Interviewer: The target is ribosome-binding factor A, from Bacteria candidate phyla.

Target sequence: MATNRIKQINALLQSQLSRLLLKELDFKEGIIATVIKVDTTKDLSICRVFLSVMPEKETRETLKFLRRNVVSLQMALNKKVFLRKTPKLVFLPYQETEEIRVEKLLEEL

Starting binder: EEEEEEEEEIDTLIVKLIALIHIAFKRYVKAKKSNSSSSSSSKKAKKSFKILQRAMNKLKELVEKYPSDKDLPEEINKYLNDIQKMLIEFQKKQ

This is the structural model for those sequences.
């Protein structure tokens, strides 16, 4: 039964990536980029990082910025997580297909 | 091991709150921009603003009560200040 392992890995990676973005990157003034979810393959080769950017028009350039810094982010991530294999990061824009679930999350609080 | 599970649950909740704050803020902005004379759009803006405020307050409380390390409260307070600044700037334009 390995379903909880991927869930735990996604939670760990999302947490560490969210903090790395807050702490280590200097986004342009007035830009906020947030990790909405991550999706890691079972073989731990790839971690898809879904980002939402405010303002929306800055999304493309912000993703380019992250991709230019991916090696640095990967190295910082390796120091924070003790996984047998640290997945490659792939930055993608978040598509708002799950907006309805926001209200459910608040009810759990 | 039980302590490890509790820390993972708290970290997961922090991450979910950060995502929720971001999404609620975008929903609020969208509802305010599409605000014609529709009462439905006004109700959506009020709801999204409430969600945003509750999520921001909860995140601050959670991090102060259960910091996983010494840097986390400062990191989160900076994030919350950035969100608040954006909110104020948006409201000035309305």
């Amino acid at each position: 039964m390995a379903t909880n392992r991927i869930k735990q890995i996604n939670a760990l990676l999302q947490s560490q990536l969210s903090r790395l973005l807050l702490k280590e990157l200097d986004f342009k003034e007035g830009i906020i980029a947030t990790v909405i979810k991550v999706d890691t393959t079972k073989d731990l080769s790839i971690c898809r990082v879904f980002l939402s950017v405010m303002p929306e028009k800055e999304t493309r350039e912000t993703l380019k910025f992250l991709r230019r810094n991916v090696v640095s982010l990967q190295m910082a991530l390796n120091k924070k997580v003790f996984l047998r294999k640290t997945p490659k990061l792939v930055f993608l824009p978040y598509q708002e297909t799950e907006e309805i679930r926001v209200e459910k999350l608040l009810e759990e609080l | 091991e039980e302590e490890e599970e509790e820390e993972e649950e708290i970290d997961t909740l922090i991450v979910k709150l950060i995502a929720l704050i971001h999404i609620a803020f975008k929903r609020y902005v969208k509802a305010k921009k599409s605000n014609s004379s529709s009462s439905s759009s006004s109700k959506k803006a009020k709801k999204s603003f409430k969600i945003l405020q509750r999520a921001m307050n909860k995140l601050k409380e959670l991090v102060e009560k259960y910091p996983s390390d010494k840097d986390l409260p400062e990191e989160i307070n900076k994030y919350l200040n950035d969100i608040q600044k954006m909110l104020i700037e948006f409201q000035k334009k309305q």

Designer: All structures and binding changes here are computational predictions, not measurements.

Interviewer: Does Lys47Arg/Asp82Ala raise, lower or preserve predicted binding?

Designer: It preserves it, so the starting binder remains the working design. On the binder's second helix, arginine keeps the positive charge and the salt bridge to target Glu103. On the third, alanine touches target Ile32 as aspartate does, suggesting that this contact needs no charge.

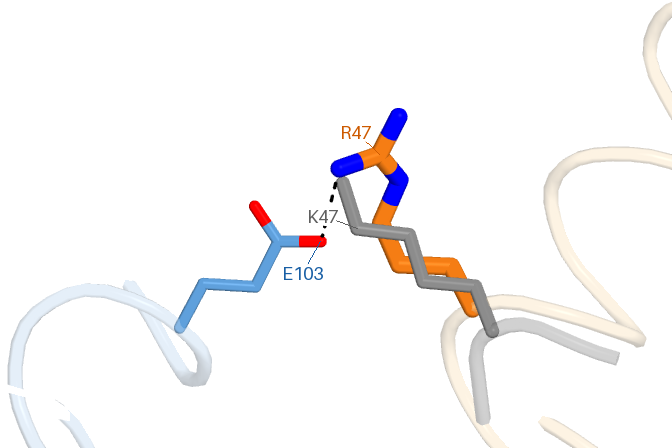
Lys47Arg beside target Glu103, with the old side chain gray, the new one orange and target residues blue. Dashes in these pictures mark polar contacts in a single prediction; the text goes by what most predictions agree on, which may be fewer bonds.

Interviewer: With Ile18Leu/Leu20Ser/Tyr79Asn/Asp82Glu, would you expect a stronger or weaker binder?

Designer: Neither; it is predicted to be comparable, and we leave it aside. The binder's first-helix Leu20 lies against target Val102, Leu105 and Leu106, while the small, polar serine reaches only Val102. Binder position 79 trades target Leu22 for Ile32. New salt bridges to target Arg19 and Glu98 may offset the lost packing.

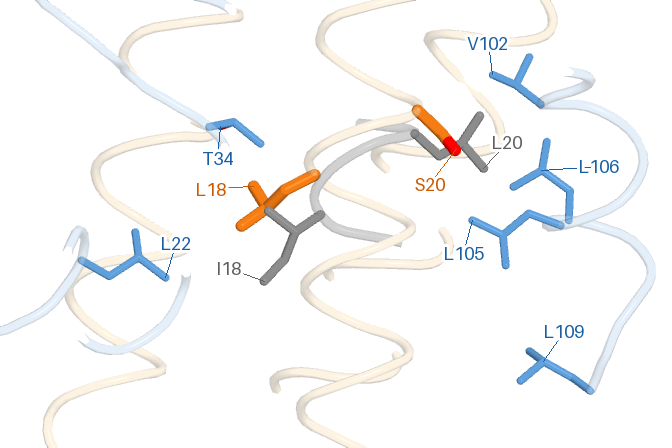
Leu20Ser and Ile18Leu with target Leu22, Thr34, Val102, Leu105 and Leu106.

Interviewer: Is Ala19Val/Leu20Ile/Met86Val harmful or helpful?

Designer: Neither, the model suggests, so nothing carries forward. The binder shifts, its position 19 moving from target Ile36 to Thr34 and its position 20 losing target Val102. On the third helix, the shorter valine gives up methionine's contacts with target Ile32 and Met54. New contacts with target Arg19 may compensate.

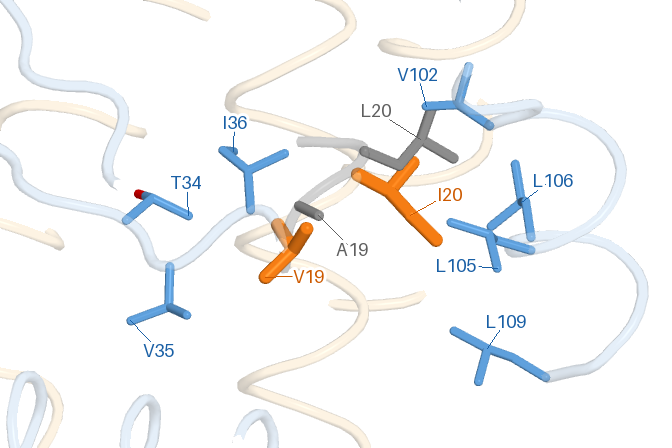
Leu20Ile and Ala19Val with target Thr34, Ile36, Val102, Leu105 and Leu106.

Interviewer: What does Asp11Phe/Leu13Glu/Arg27His/Met86Ile do to predicted binding?

Designer: It lowers it, and we drop the set. Phenylalanine gains packing on target Ser15 and Arg19, but binder position 13 nearly loses target Leu109, position 27 loses Val102, and position 86 loses Met54. A charged glutamate is a poor partner for leucine, though the blame could be shared.

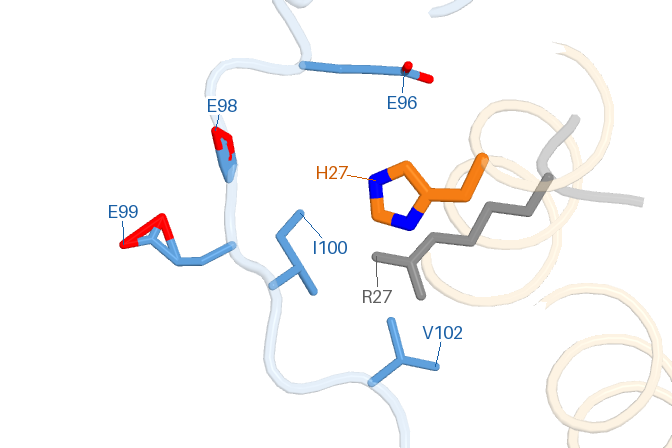
Arg27His with target Glu96, Ile100 and Val102.

Interviewer: Would His22Asn/Lys58Glu make a stronger or weaker binder?

Designer: Weaker, by prediction, so it is set aside. The binder's first-helix His22 lies across the target's strands, touching Ile32, Thr34, Ser52, Val53 and Met54. Asparagine keeps hydrogen bonds to target Thr34 and Ser52, but loses the bond to the Ser52 backbone and the packing on Ile32 and Val53. Binder Lys58 only grazes the target, so I suspect the missing ring matters more.

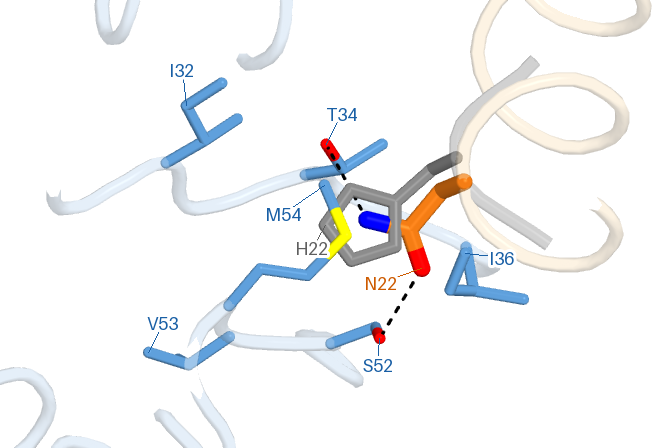
His22Asn with target Ile32, Thr34, Ser52, Val53 and Met54.

Interviewer: Does Leu20Ile/Asp69Tyr/Met86His hurt or help?

Designer: Neither, apparently, in the model, and the working design stands. Binder loop position 69 loses its salt bridge to target Arg19, position 20 loses target Val102, and position 86 comes away from the target. The binder shifts, and its Glu7 and Glu8 find polar partners in target Lys23 and Gln16, perhaps balancing the losses.

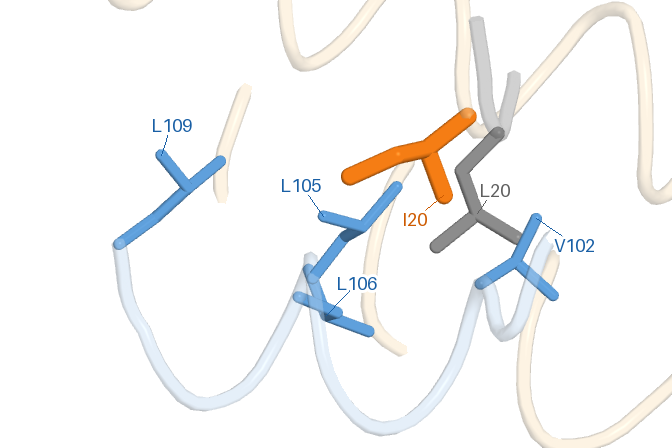
Leu20Ile with target Val102, Leu105 and Leu106.

Interviewer: Does Leu72Tyr/Asp82Lys raise, lower or preserve predicted binding?

Designer: It raises it, and this becomes the working design. Both mutations are on the third helix. Tyrosine packs against target Arg19 as leucine does, and an aromatic face can suit arginine's flat, charged end. Lysine only brushes target Ile32, while binder Lys58 gains contact with target Leu109. These small changes don't reveal which mutation is responsible.

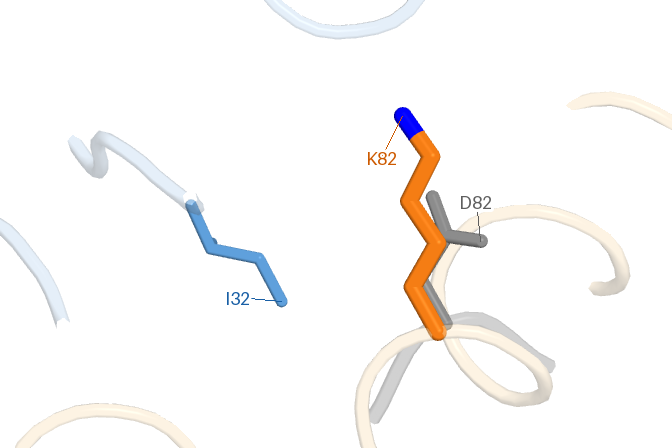
Asp82Lys beside target Ile32.

Interviewer: With Ala19Leu/His22Gln/Lys26Arg/Met86Glu, would you expect stronger or weaker binding?

Designer: Much weaker, in the prediction, so we discard it. Binder Gln22 and Arg26 keep the hydrogen bonds to the target's strands, but glutamine loses packing on target Ile32 and Val53, and Glu86 loses target Ile32 and Met54. The binder shifts as its bulkier Leu19 reaches target Leu105, and its Ile23 leaves target Ile36. Hydrogen bonds alone seem insufficient here.

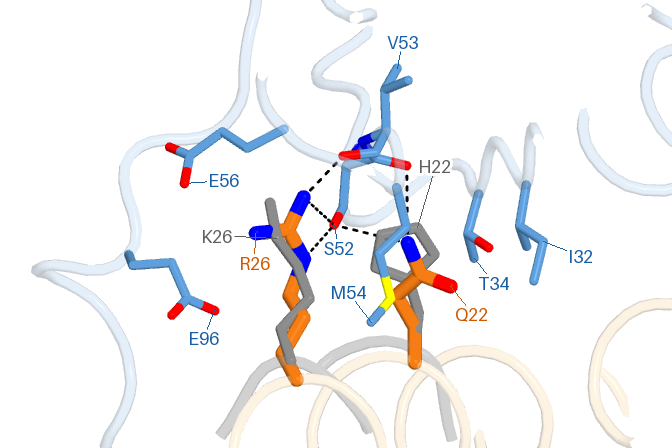
His22Gln and Lys26Arg with target Ile32, Thr34, Ser52, Val53, Met54 and Glu56.

Interviewer: Is His22Trp/Arg27Met/Tyr72Gln/Glu75Asp harmful or helpful?

Designer: Very harmful, the model suggests, and it is not kept. The binder has no reliable predicted placement, so I can't describe new contacts. Tryptophan may be too large for histidine's site on the target strands, but the mutations also alter binder Tyr72 and Glu75, both partners of target Arg19.

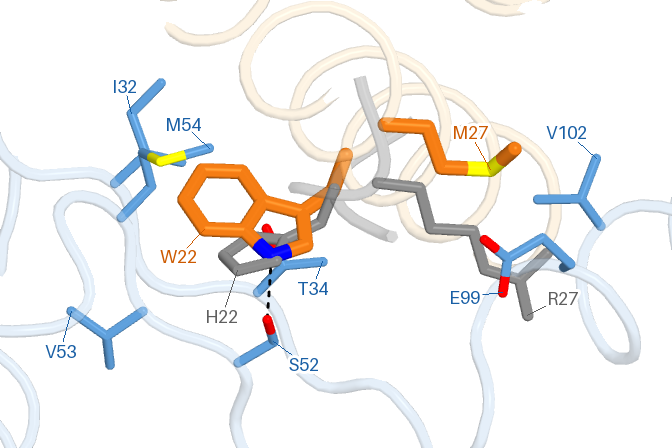
His22Trp and Arg27Met with target Thr34, Ser52, Met54 and Val102.

Interviewer: How does Lys16Tyr/Lys47His/Lys82Phe/Met86Tyr affect predicted binding?

Designer: It lowers it, so the working design stays. The new aromatic rings do find partners: binder Tyr16 on target Leu105, Phe82 on Ile32, and Tyr86 on Ile32, Met54 and Pro55. However, binder His47 loses the salt bridge to target Glu103, though binder Arg27 picks one up, and binder Asp69 loses target Arg19. The contacts don't single out a cause.

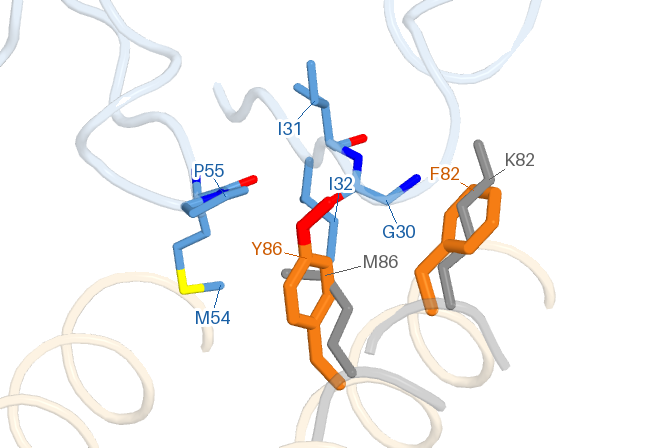
Met86Tyr and Lys82Phe with target Ile32, Met54 and Pro55.

Interviewer: Would Phe25Tyr/Lys26Asn/Arg27Ala/Ile76Thr give a stronger or weaker binder?

Designer: A far weaker one, as modelled, and we drop it. The binder's first-helix Lys26 hydrogen-bonds to target Ser52 and the Val53 backbone, lies along Met54 and pairs with Glu56. Short, neutral asparagine keeps only the Ser52 bond. That is the likeliest cause, since binder Tyr25 still meets target Met54, and positions 27 and 76 have little contact to lose.

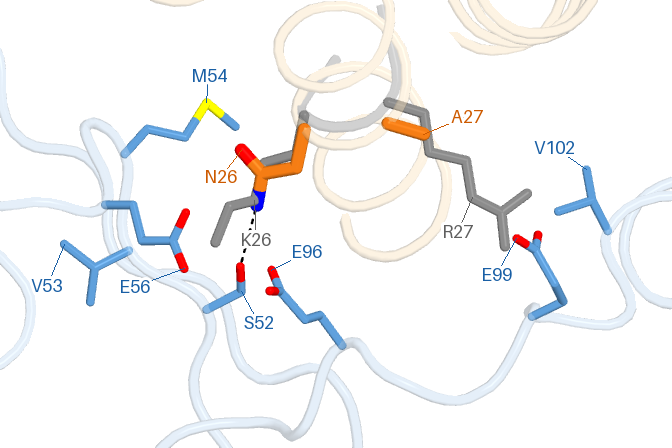
Lys26Asn and Arg27Ala with target Ser52, Val53, Met54, Glu56 and Val102.

Interviewer: Does Glu8Arg/Ile23Met/Lys30Leu/Met86Leu hurt or help?

Designer: Neither, by prediction, so it isn't adopted. Binder Met23 keeps target Ile36 and exchanges Ile100 for Tyr94 and Glu96, suggesting room for another sizeable hydrophobic residue. Binder Leu86 holds target Ile32 but loses Met54. Neither Arg8 nor Leu30 on the binder makes lasting contact.

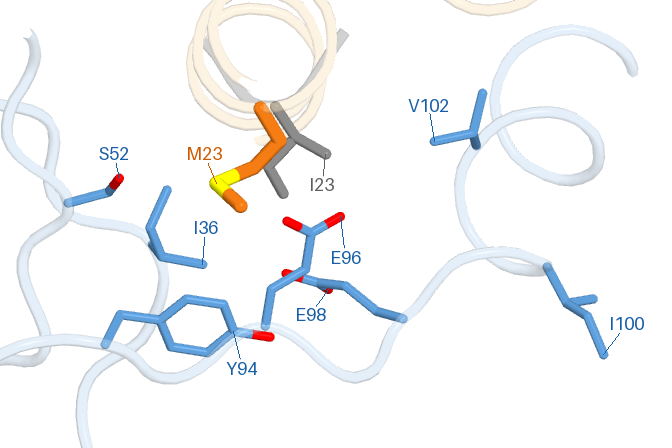
Ile23Met with target Ile36, Tyr94, Glu96 and Ile100.

Interviewer: Does Asp11Glu/Lys26Ala/Met86Val raise, lower or preserve predicted binding?

Designer: It lowers it, and the set is left behind. Binder Glu11 gains a hydrogen bond to target Ser15, and Val86 loses target Met54. Alanine removes binder Lys26's hydrogen bonds and its salt bridge to target Glu56, which again suggests that this site needs reach and positive charge.

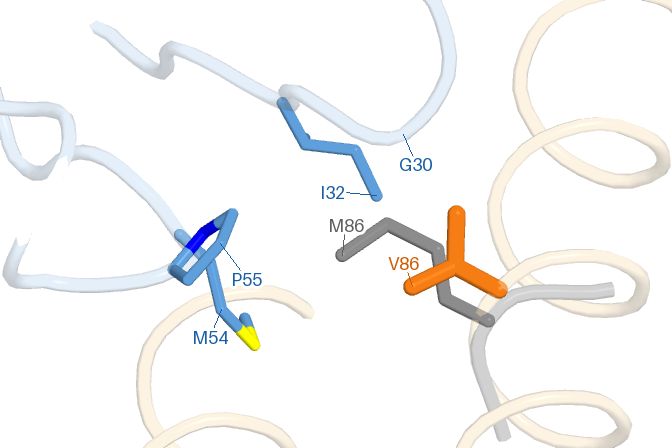
Met86Val with target Gly30, Ile32 and Met54.

Interviewer: With Glu1Ser/Asp11Glu/Val15Ala, would you expect stronger or weaker binding?

Designer: Stronger, in the model, making this the working design. Binder position 1 stays clear of the target, and position 11 still only skims target Ser15. Binder Ala15 keeps target Gln14 and Ser15 but gives up Ser18. Alanine favors helices and may fit more easily against the target's helix, but the contacts don't explain the gain.

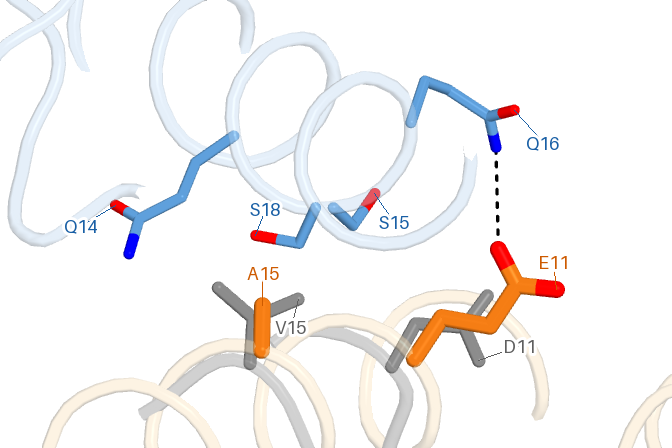
Val15Ala and Asp11Glu with target Gln14, Ser15 and Ser18.

Interviewer: Is Glu11Phe/Ile23Thr harmful or helpful?

Designer: Harmful, the prediction suggests, so we keep neither mutation. Binder Ile23 nestles against target Ile36, Tyr94 and Ile100, while the smaller, polar threonine hardly reaches the target. Phenylalanine gains contact with target Arg19, but binder Ala15 loses target Ser15. Lost hydrophobic packing at position 23 is a plausible cause, though it isn't isolated.

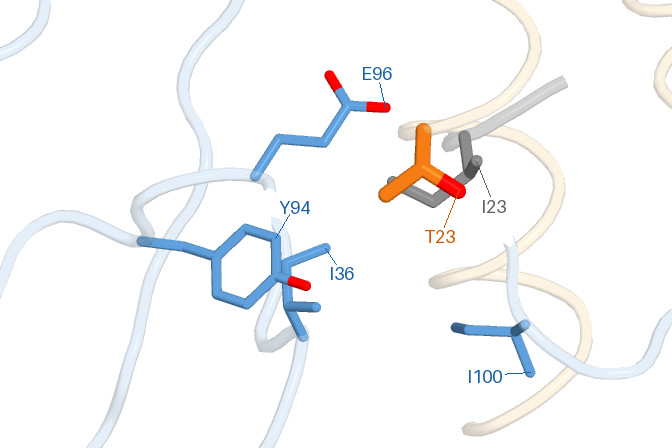
Ile23Thr with target Ile36, Tyr94, Glu96 and Ile100.

Interviewer: What happens to predicted binding with Arg27Gln/Asp69Leu/Tyr72Phe/Glu75Asp?

Designer: It is preserved, and the working design is unchanged. Binder positions 69 and 75 lose their salt bridges to target Arg19, but binder Glu11 forms one, and Phe72 keeps a ring against it. Binder Gln27 settles on target Glu98 and Glu99. The arginine seems to accept different acidic partners.

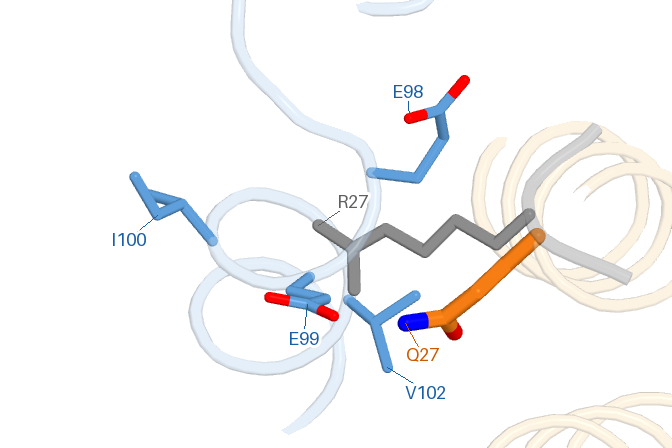
Arg27Gln with target Glu98, Glu99, Ile100 and Val102.

Interviewer: Would Ala15His/Leu20Met/Asp71Met/Lys82His make a stronger or weaker binder?

Designer: Weaker, as computed, so it goes no further. Binder His15 adds a hydrogen bond to target Ser18 and packs on Arg19, while binder Met20 adds target Leu106. Meanwhile, binder Asp69 and Glu75 lose their salt bridges, with no replacement. Histidine may crowd the target's helix, but that is an inference.

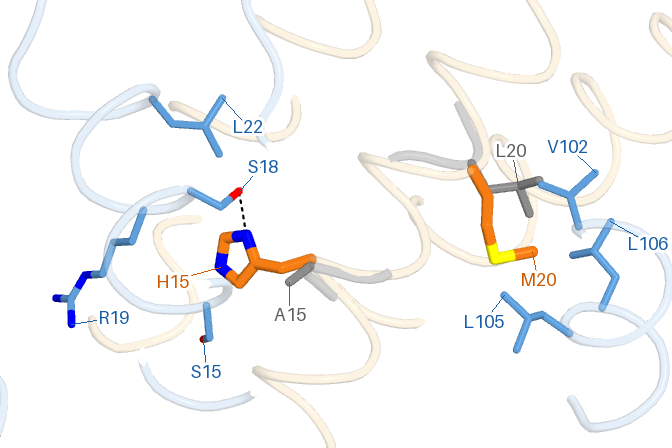
Ala15His and Leu20Met with target Ser15, Ser18, Arg19, Val102, Leu105 and Leu106.

Interviewer: Does Glu9Leu/Thr12Met/Ile18Met/Lys58Met hurt or help?

Designer: It appears to help in the model, and becomes the working design. On the first helix, Met12 packs on target Ala11 and Leu12, and Met18 on target Leu22, where the old side chains make only glancing contact. Binder Met58 keeps target Leu109, and Leu9 makes no steady contact. Binder Glu11 takes over pairing with target Arg19 from Asp69 and Glu75. Methionine's flexible reach into hydrophobic patches probably contributes, though the credit can't be divided.

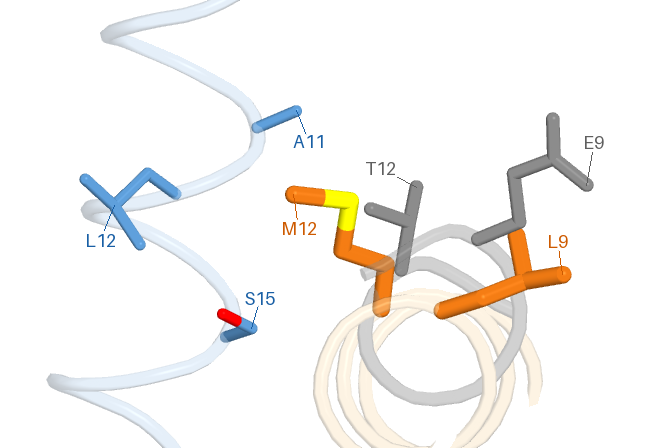
Thr12Met and Glu9Leu with target Ala11, Leu12 and Ser15.

Interviewer: Does Ser42Lys/Arg54Lys/Met86Val raise, lower or preserve predicted binding?

Designer: It preserves it, so nothing is adopted. On the second helix, Lys42 stays clear of the target and Lys54 keeps target Leu106. Binder Val86 loses target Ile32 and Met54, but binder Phe25 and Val29 pick them up. Binder Lys26 loses its hydrogen bonds, so those may be less essential than its other contacts.

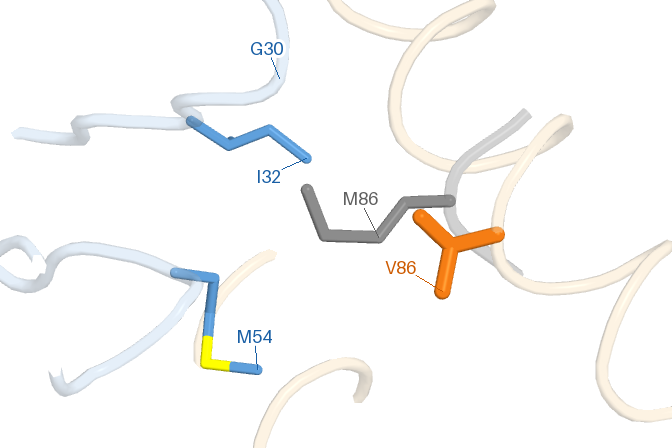
Met86Val with target Gly30, Ile32 and Met54.

Interviewer: Which design comes out best overall?

Designer: The one carrying Glu1Ser/Glu9Leu/Asp11Glu/Thr12Met/Val15Ala/Ile18Met/Lys58Met/Leu72Tyr/Asp82Lys. It is predicted to bind far better than the start, with a confidently modelled interface.

Its sequence: SEEEEEEELIEMLIAKLMALIHIAFKRYVKAKKSNSSSSSSSKKAKKSFKILQRAMNMLKELVEKYPSDKDYPEEINKYLNKIQKMLIEFQKKQ

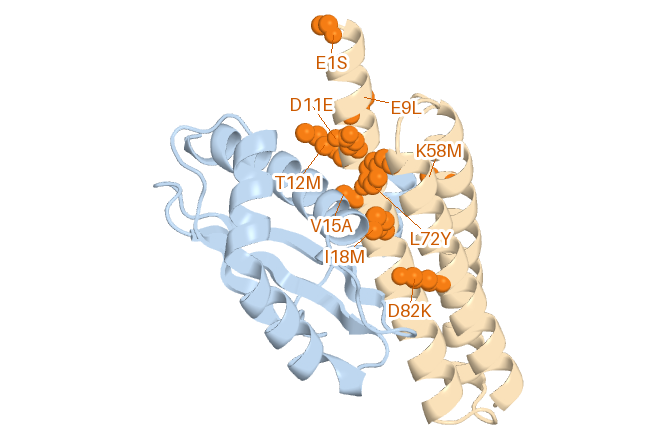
The final complex, with the target pale blue, the binder pale orange and side chains that differ from the start as orange spheres.

Interviewer: What does this target want from a binder?

Designer: The predictions favor a first helix anchored on the target's strands. Binder His22 supplies both a ring and hydrogen bonds around target Thr34 and Ser52, and binder Lys26 supplies a long, positive side chain for target Met54 and Glu56. Around them, the model favors hydrophobic residues: isoleucine or methionine at binder position 23 for target Ile36, methionines at 12 and 18 for target Leu12 and Leu22, and Leu13 and Met58 for target Leu109. Binder position 15 does well small, and target Arg19 suits an aromatic residue at binder position 72 with an acidic partner nearby. Binder positions 20 and 86 contribute packing but tolerate several replacements.

The predictions argue against replacing binder His22, shortening Lys26, or putting polar residues at 13 or 23, and bulky rings at 11 or 15 appear only in designs that fare worse. Since every design combines mutations, each of these preferences remains an inference.